A leucine on a helix of the target, a protein adenylyltransferase, lay at the centre of this site, where side chains from two loops of a nanobody converged on it. Every structure and binding outcome described here came from prediction, and none was measured.

Target sequence: MNALIRSRKKQIEAFCKEWNIRELQVFGSVTTNNFGPQSDIDIVVDFPKGSRHTLIQLARMEEDLERIFGRRVDLLTRQAVEQSRNYIRKKSILASLEKVYGA

Starting nanobody: EVQLLESGGGEVQPGGSLRLSCAASGFTVSDYLMSWYRQAPGKQREWVSTIDSGGNTEYAESVKGRFTISRDNAKNTLYLQMSSLRAEDTAVYYCAKLDLYSEFTFRFRRSWGQGTLVTVKP

This is the structural model for those sequences.
């Protein structure tokens, strides 16, 4: 687990509790040795079944995460990844997930 | 070119009211998420309220019930009606346009106005 992720664990936990996030995972460069000072944080969040979120709420989540990490984030929902018709990208993301929060 | 020009700020007594305006040009206000933020001296900018393209609104808990976000599509203008003002509402208020880059990734770019000062006197 990348040191940036470890150092923000309390803020990540508070964020997940506030937004009722079941599971938060990271993928992409943050899970590799290619992660650098200009790298974005790629994040997948999963919500309890039946959850509904507005675009306003997703914008607020994105803003909160950028404040936590001090850099740009790419926020995805698990549902959007699983529903993607870009099967190559979907498989790549799902194969590289690293859990940070949740059961 | 996107431009956001806030106005309507000023000094007001506690319990008073103000209406802030944000005149927009270079885009259609009703096509985007439009937000109000505020920044008190020495503090980080904080979210106040957002209205989406469908007219749905959300508010920070600290202003809920006292502030109302709205827009006038004919004038291409965003509003914040503030009432029951308190000392802690003293801040520079900013209008923001939120651009969504991709529906697959929820990444937003914010375009900001210059701000308008609201001072709630003691």

Residues are numbered sequentially along each chain, without an antibody numbering scheme. The leucine was target L55, which formed a nonpolar patch with I56, L58 and A59. Further along the target helix lay the acidic E62 and E63, and nearby ran a strand carrying D74, L75 and L76. The nanobody laid CDR3 across helix and strand, while CDR1, CDR2 and the framework met the helix. The starting design was the first reference, and each mutant was made from and compared with the reference of the moment.

L33Y enlarged a CDR1 leucine that rested against target L55 and I56. Its predicted consequence was greatly weakened binding. The mutant could not be placed reliably on the target, so its contacts were unknown, but a phenol ring may have been too bulky for the space.

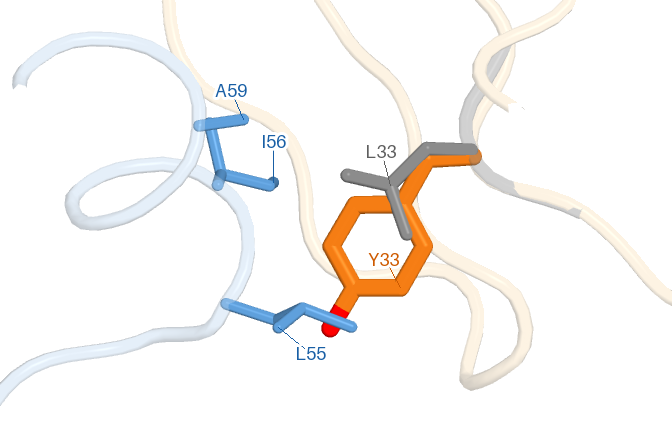
L33Y laid onto the reference pose beside target L55, I56 and A59, with the old side chain gray, the new one orange and target residues blue. Here and below, any dashes link polar atoms that lie close in one sampled model; the text goes by what most predictions agree on, which may be fewer bonds.

F108K put lysine in place of a CDR3 phenylalanine that covered target L55, A59 and E62 and made a backbone hydrogen bond to E62. Were it adopted, the target would be expected to be held far more weakly. No dependable arrangement emerged. A flexible, charged chain probably made a poor cover for this largely nonpolar surface.

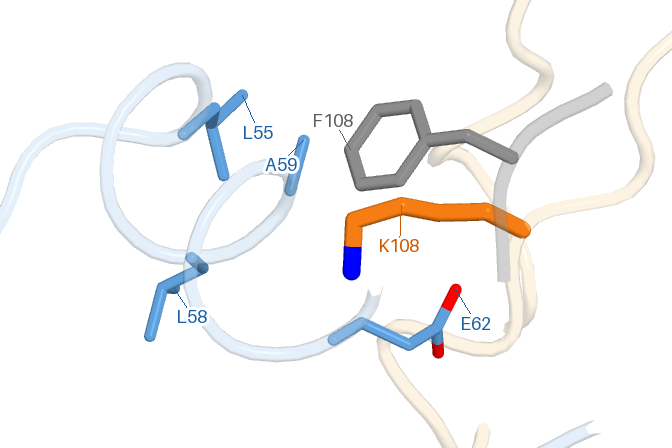
F108K with target L55, L58, A59 and E62.

F108R exchanged the same ring, over target L55, A59 and E62, for arginine. It was expected to weaken the complex severely. The binding geometry was uncertain, and any attraction to target E62 apparently failed to compensate for the ring.

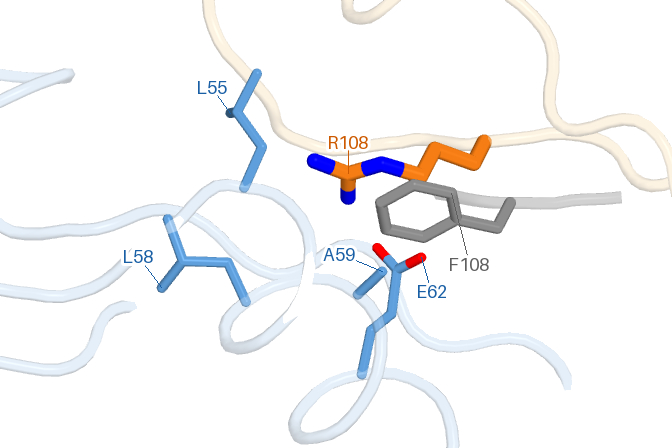
F108R with target L55, L58, A59 and E62.

T50L replaced a small CDR2 residue that touched target I56. On this prediction, it would make binding weaker. Leucine reached target A59 and R60 as well as I56, and the framework gained contacts, but binder E58 lost its hydrogen bond to target T54, and binder F104 left target V81 and S84. The added bulk seemed to shift the nanobody on the site.

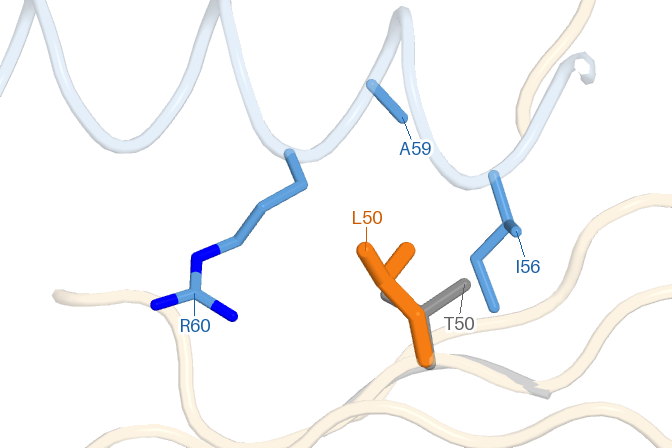
T50L with target I56, A59 and R60, the old binder laid onto the new pose.

L33H brought histidine to the CDR1 position where leucine met target L55 and I56. The computed consequence was much weaker binding. As with tyrosine, the model settled on no trustworthy placement, suggesting that this spot preferred an aliphatic side chain to a ring with polar atoms.

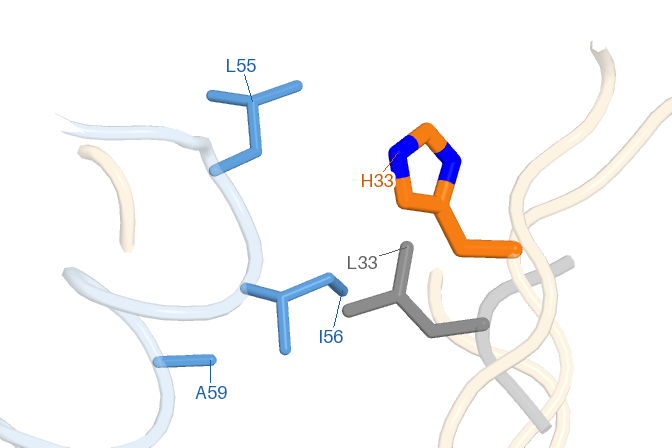
L33H beside target L55, I56 and A59.

F108L swapped the ring lying on target L55, A59 and E62 for a smaller hydrophobic group. If it were adopted, the modelled hold on the target would be far looser. Its contacts could not be assigned with confidence, but nonpolar character alone appeared insufficient here.

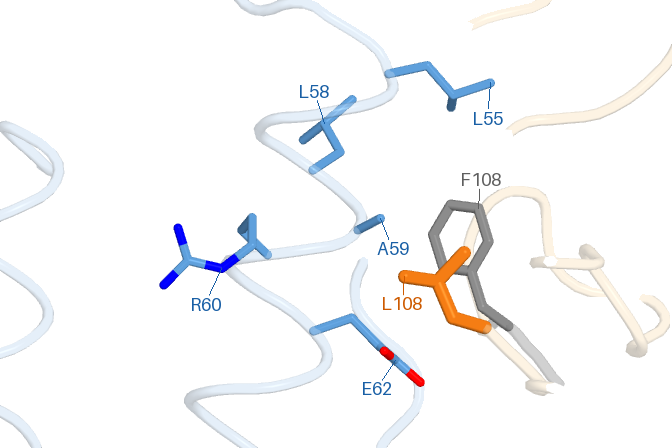
F108L laid onto the reference pose, with target L55, L58, A59, R60 and E62.

F106Y added a hydroxyl to a CDR3 ring that sat among target L55, L58, L75 and T77, at a residue whose backbone paired with that of target L75. The substitution was expected to strengthen the complex, and this mutant became the reference. Tyrosine kept those interactions except the contact with target T77, while binder F104 picked up target A80. No hydrogen bond appeared for the hydroxyl, so the benefit may have come from a small resettling of the loop.

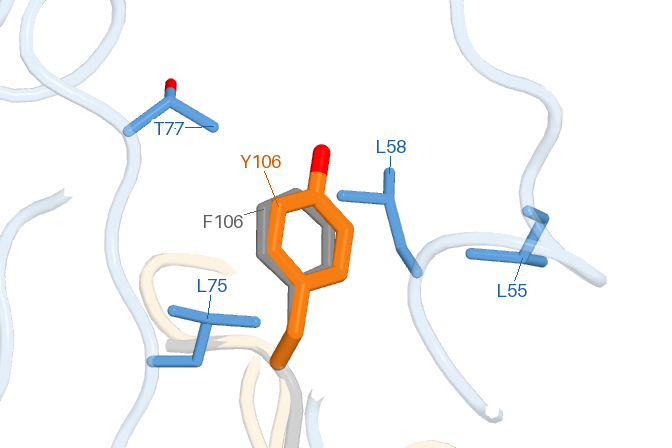
F106Y among target L55, L58, L75 and T77.

D52I made a CDR2 aspartate that touched target I56 hydrophobic. By the prediction, it would make binding much weaker. Isoleucine still touched target I56, but binder F108 lost backbone hydrogen bonds to target E62 and R72. The branched side chain may have disturbed the seating of the nanobody, with the cost appearing in another loop.

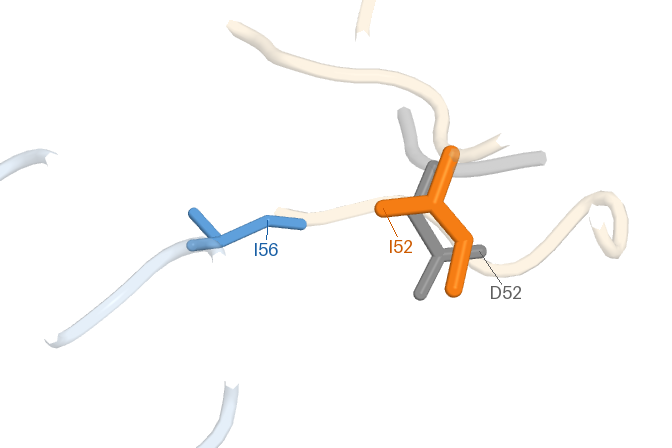
D52I beside target I56.

F108R was next made with binder Y106 present. In this reference the phenylalanine contacted target L55, A59 and E62 and made backbone hydrogen bonds to target E62 and R72. The predicted consequence was a large loss of binding. No reliable complex was obtained, so the neighbouring tyrosine did not seem to make arginine any more acceptable.

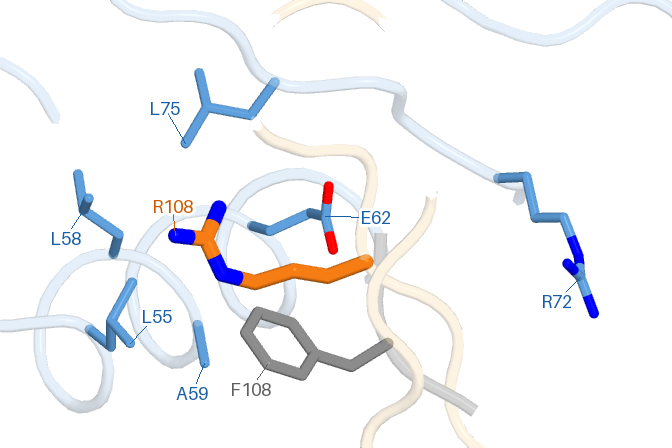
F108R with target L55, L58, A59, E62, R72 and L75.

Y106H put a smaller, more polar ring where tyrosine lay against target L55, L58 and L75. Were it adopted, the target would be predicted to be held more weakly. Histidine retained target L58 and hydrogen-bonded to the L75 backbone, but no longer nestled against L55 or L75, and binder F108 lost its bond to target R72. A six-membered ring probably bridged helix and strand better.

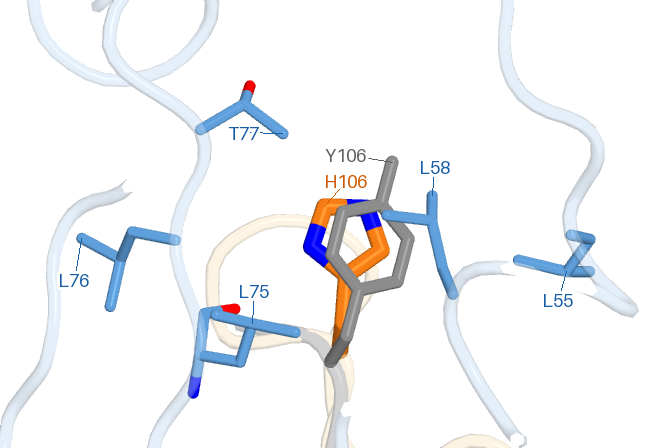
Y106H with target L55, L58, L75, L76 and T77.

R110K kept the charge of a CDR3 arginine that formed salt bridges with target E62 and E63 and hydrogen-bonded to the backbone of target A59. It was expected to weaken the complex. Lysine paired only with target E63, binder F108 lost its backbone bonds, and binder F104 left target A80. A single amine apparently could not serve as many partners as the broad guanidinium group.

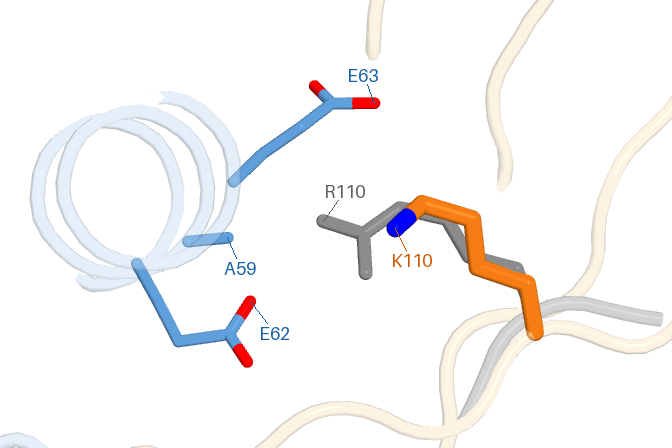
R110K facing target A59, E62 and E63.

N56T altered a CDR2 asparagine that only grazed target I56. On this prediction, binding would be about the same, and the reference was retained. Threonine made equally slight contact, as suited a position on the rim of the interface.

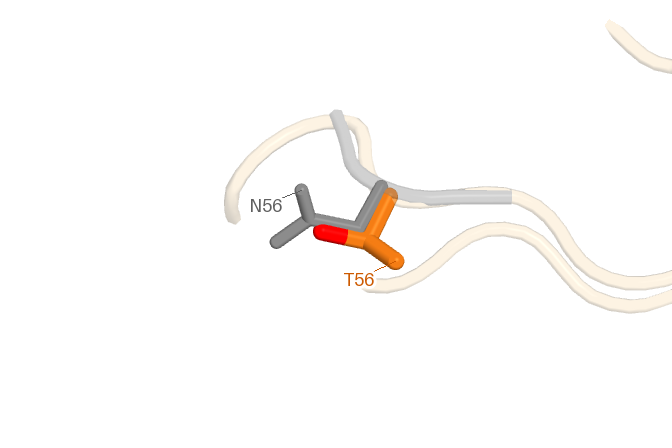
N56T, with no target residue close enough to be drawn.

Y101L replaced a CDR3 tyrosine that had no lasting contact with the target. Its computed consequence was strengthened binding, and it was carried forward alongside F106Y. Leucine also stayed clear of the target, and binder F104 lost its contact with target A80, so the contacts did not explain the gain. An effect on loop conformation was possible.

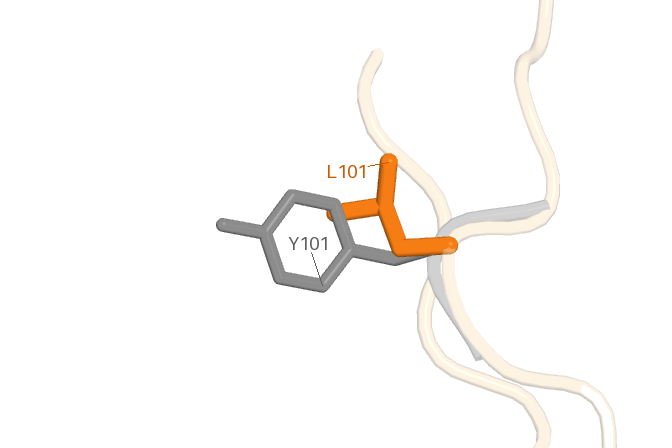
Y101L, with no target residue near enough to be shown.

L100R introduced a charge at the adjacent CDR3 position, where leucine only brushed target L55 in this reference. With it adopted, the target was predicted to be held more tightly, and the mutant became the reference. Arginine remained at the fringe of target L55, but binder T105 gained a hydrogen bond to target D74. The benefit may have been indirect, through loop shape or longer-range attraction to the site's acidic residues.

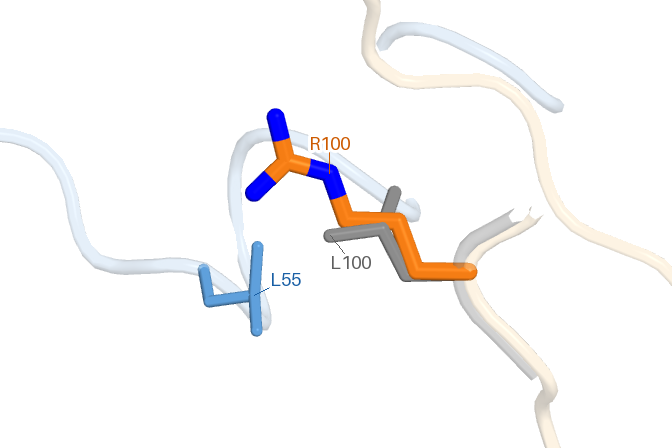
L100R near target L55.

F108L was then made in this reference, where the ring still covered target L55, A59 and E62 and the backbone bonds to target E62 and R72 were present. It was expected to weaken the complex greatly. Leucine kept only target A59 and lost the backbone bonds. Contacts shifted elsewhere too, with binder W47 gaining target I56 and binder D52 losing it. Leucine probably lacked the breadth to span the patch.

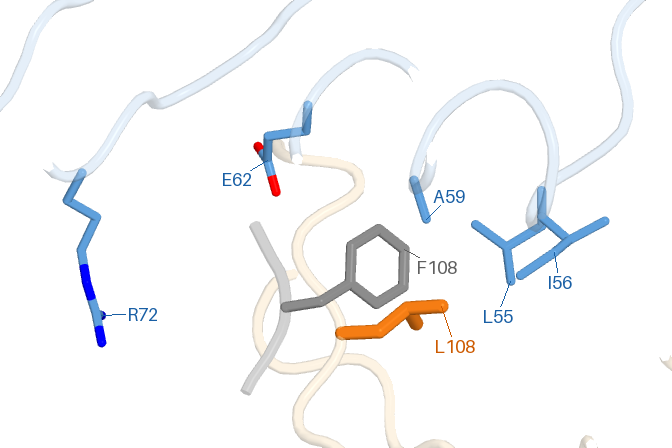
F108L with target L55, I56, A59, E62 and R72.

R100H exchanged the arginine skimming target L55 for a shorter, mostly neutral ring. According to the prediction, it would make binding far weaker. Histidine skimmed the same leucine, and binder L33 even gained contact with target I56. The contacts offered no explanation, though the loss of charge or reach might have mattered.

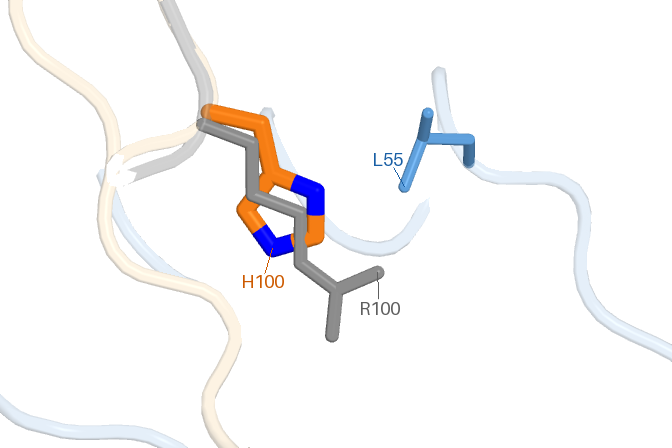
R100H near target L55.

R100N placed a small neutral amide where arginine lightly touched target L55. The modelled consequence was sharply weakened binding. Asparagine had no persistent target contact. Both short polar replacements thus fared poorly, perhaps because they offered neither arginine's charge nor its aliphatic stem.

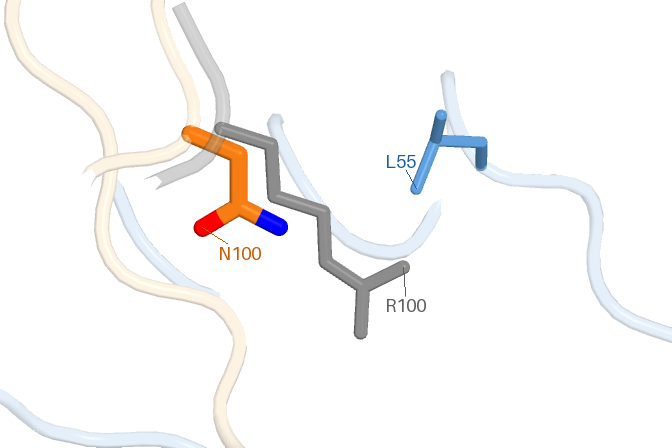
R100N near target L55.

R110A trimmed away the side chain that engaged target E62, E63 and the A59 backbone. Were it adopted, the predicted hold on the target would be much weaker. Alanine made no sustained contact, and hydrogen bonds from binder Q44, T105 and F108 to target R67, D74 and E62, respectively, disappeared. Together with the milder lysine result, this suggested that both charge and hydrogen-bonding geometry contributed.

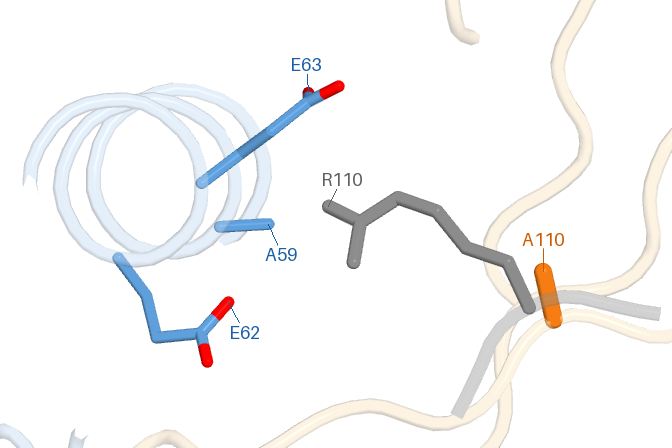
R110A facing target A59, E62 and E63.

F104M put a flexible chain in place of the CDR3 ring lodged among target L76, V81, S84, R89 and I93. It was expected to weaken the complex. Methionine made only glancing contact with target L76, and probably lacked the rigid, flat surface needed to fill this pocket.

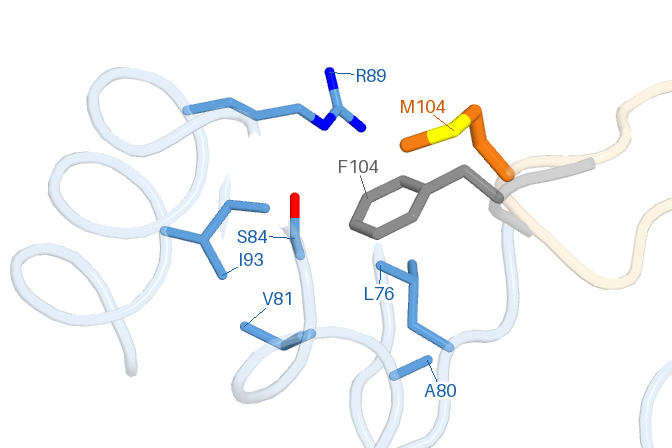
F104M with target L76, A80, V81, S84, R89 and I93.

The best design of the series was L100R/Y101L/F106Y. It was predicted to bind far better than the starting nanobody, and its interface was modelled with confidence.

Final nanobody: EVQLLESGGGEVQPGGSLRLSCAASGFTVSDYLMSWYRQAPGKQREWVSTIDSGGNTEYAESVKGRFTISRDNAKNTLYLQMSSLRAEDTAVYYCAKLDRLSEFTYRFRRSWGQGTLVTVKP

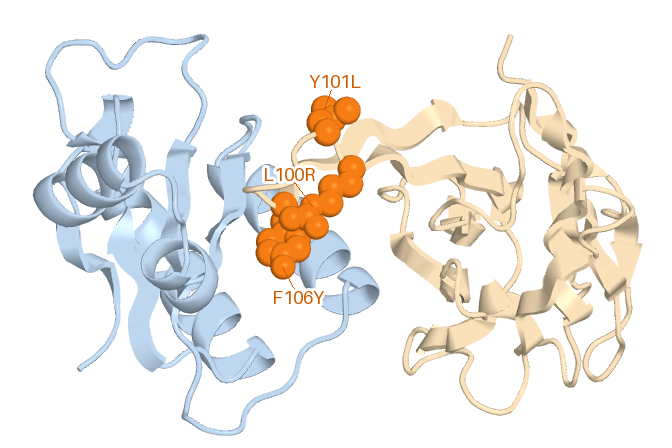
The whole final complex, with the target pale blue, the binder pale orange and the side chains that differ from the start as orange spheres.

Overall, the predictions favored a CDR3 that presented aromatic rings to the target's nonpolar surfaces and arginines to its acids. Binder F108 covered target L55 and A59, and leucine, lysine and arginine were all poor substitutes. Binder position 106 linked the helix to the strand at target L75, with tyrosine preferred to phenylalanine or histidine, while binder F104 filled the pocket beside target L76 better than methionine did. Binder position 110 called for arginine to engage target E62 and E63 together. The salt bridges from binder R107 to target D40 and D74, and the hydrogen bond from binder Y37 to target E63, were present in both the starting and final designs but were never probed by substitution.

Around that core, the predictions favored arginine at binder position 100 and leucine at 101, although neither made much contact, and were indifferent between asparagine and threonine at 56. Facing target I56, they favored keeping binder L33, T50 and D52. The changes to avoid in the binder were polar rings at 33, larger hydrophobic side chains at 50 and 52, short polar residues at 100, and the loss of the interface's six-membered CDR3 rings or of R110.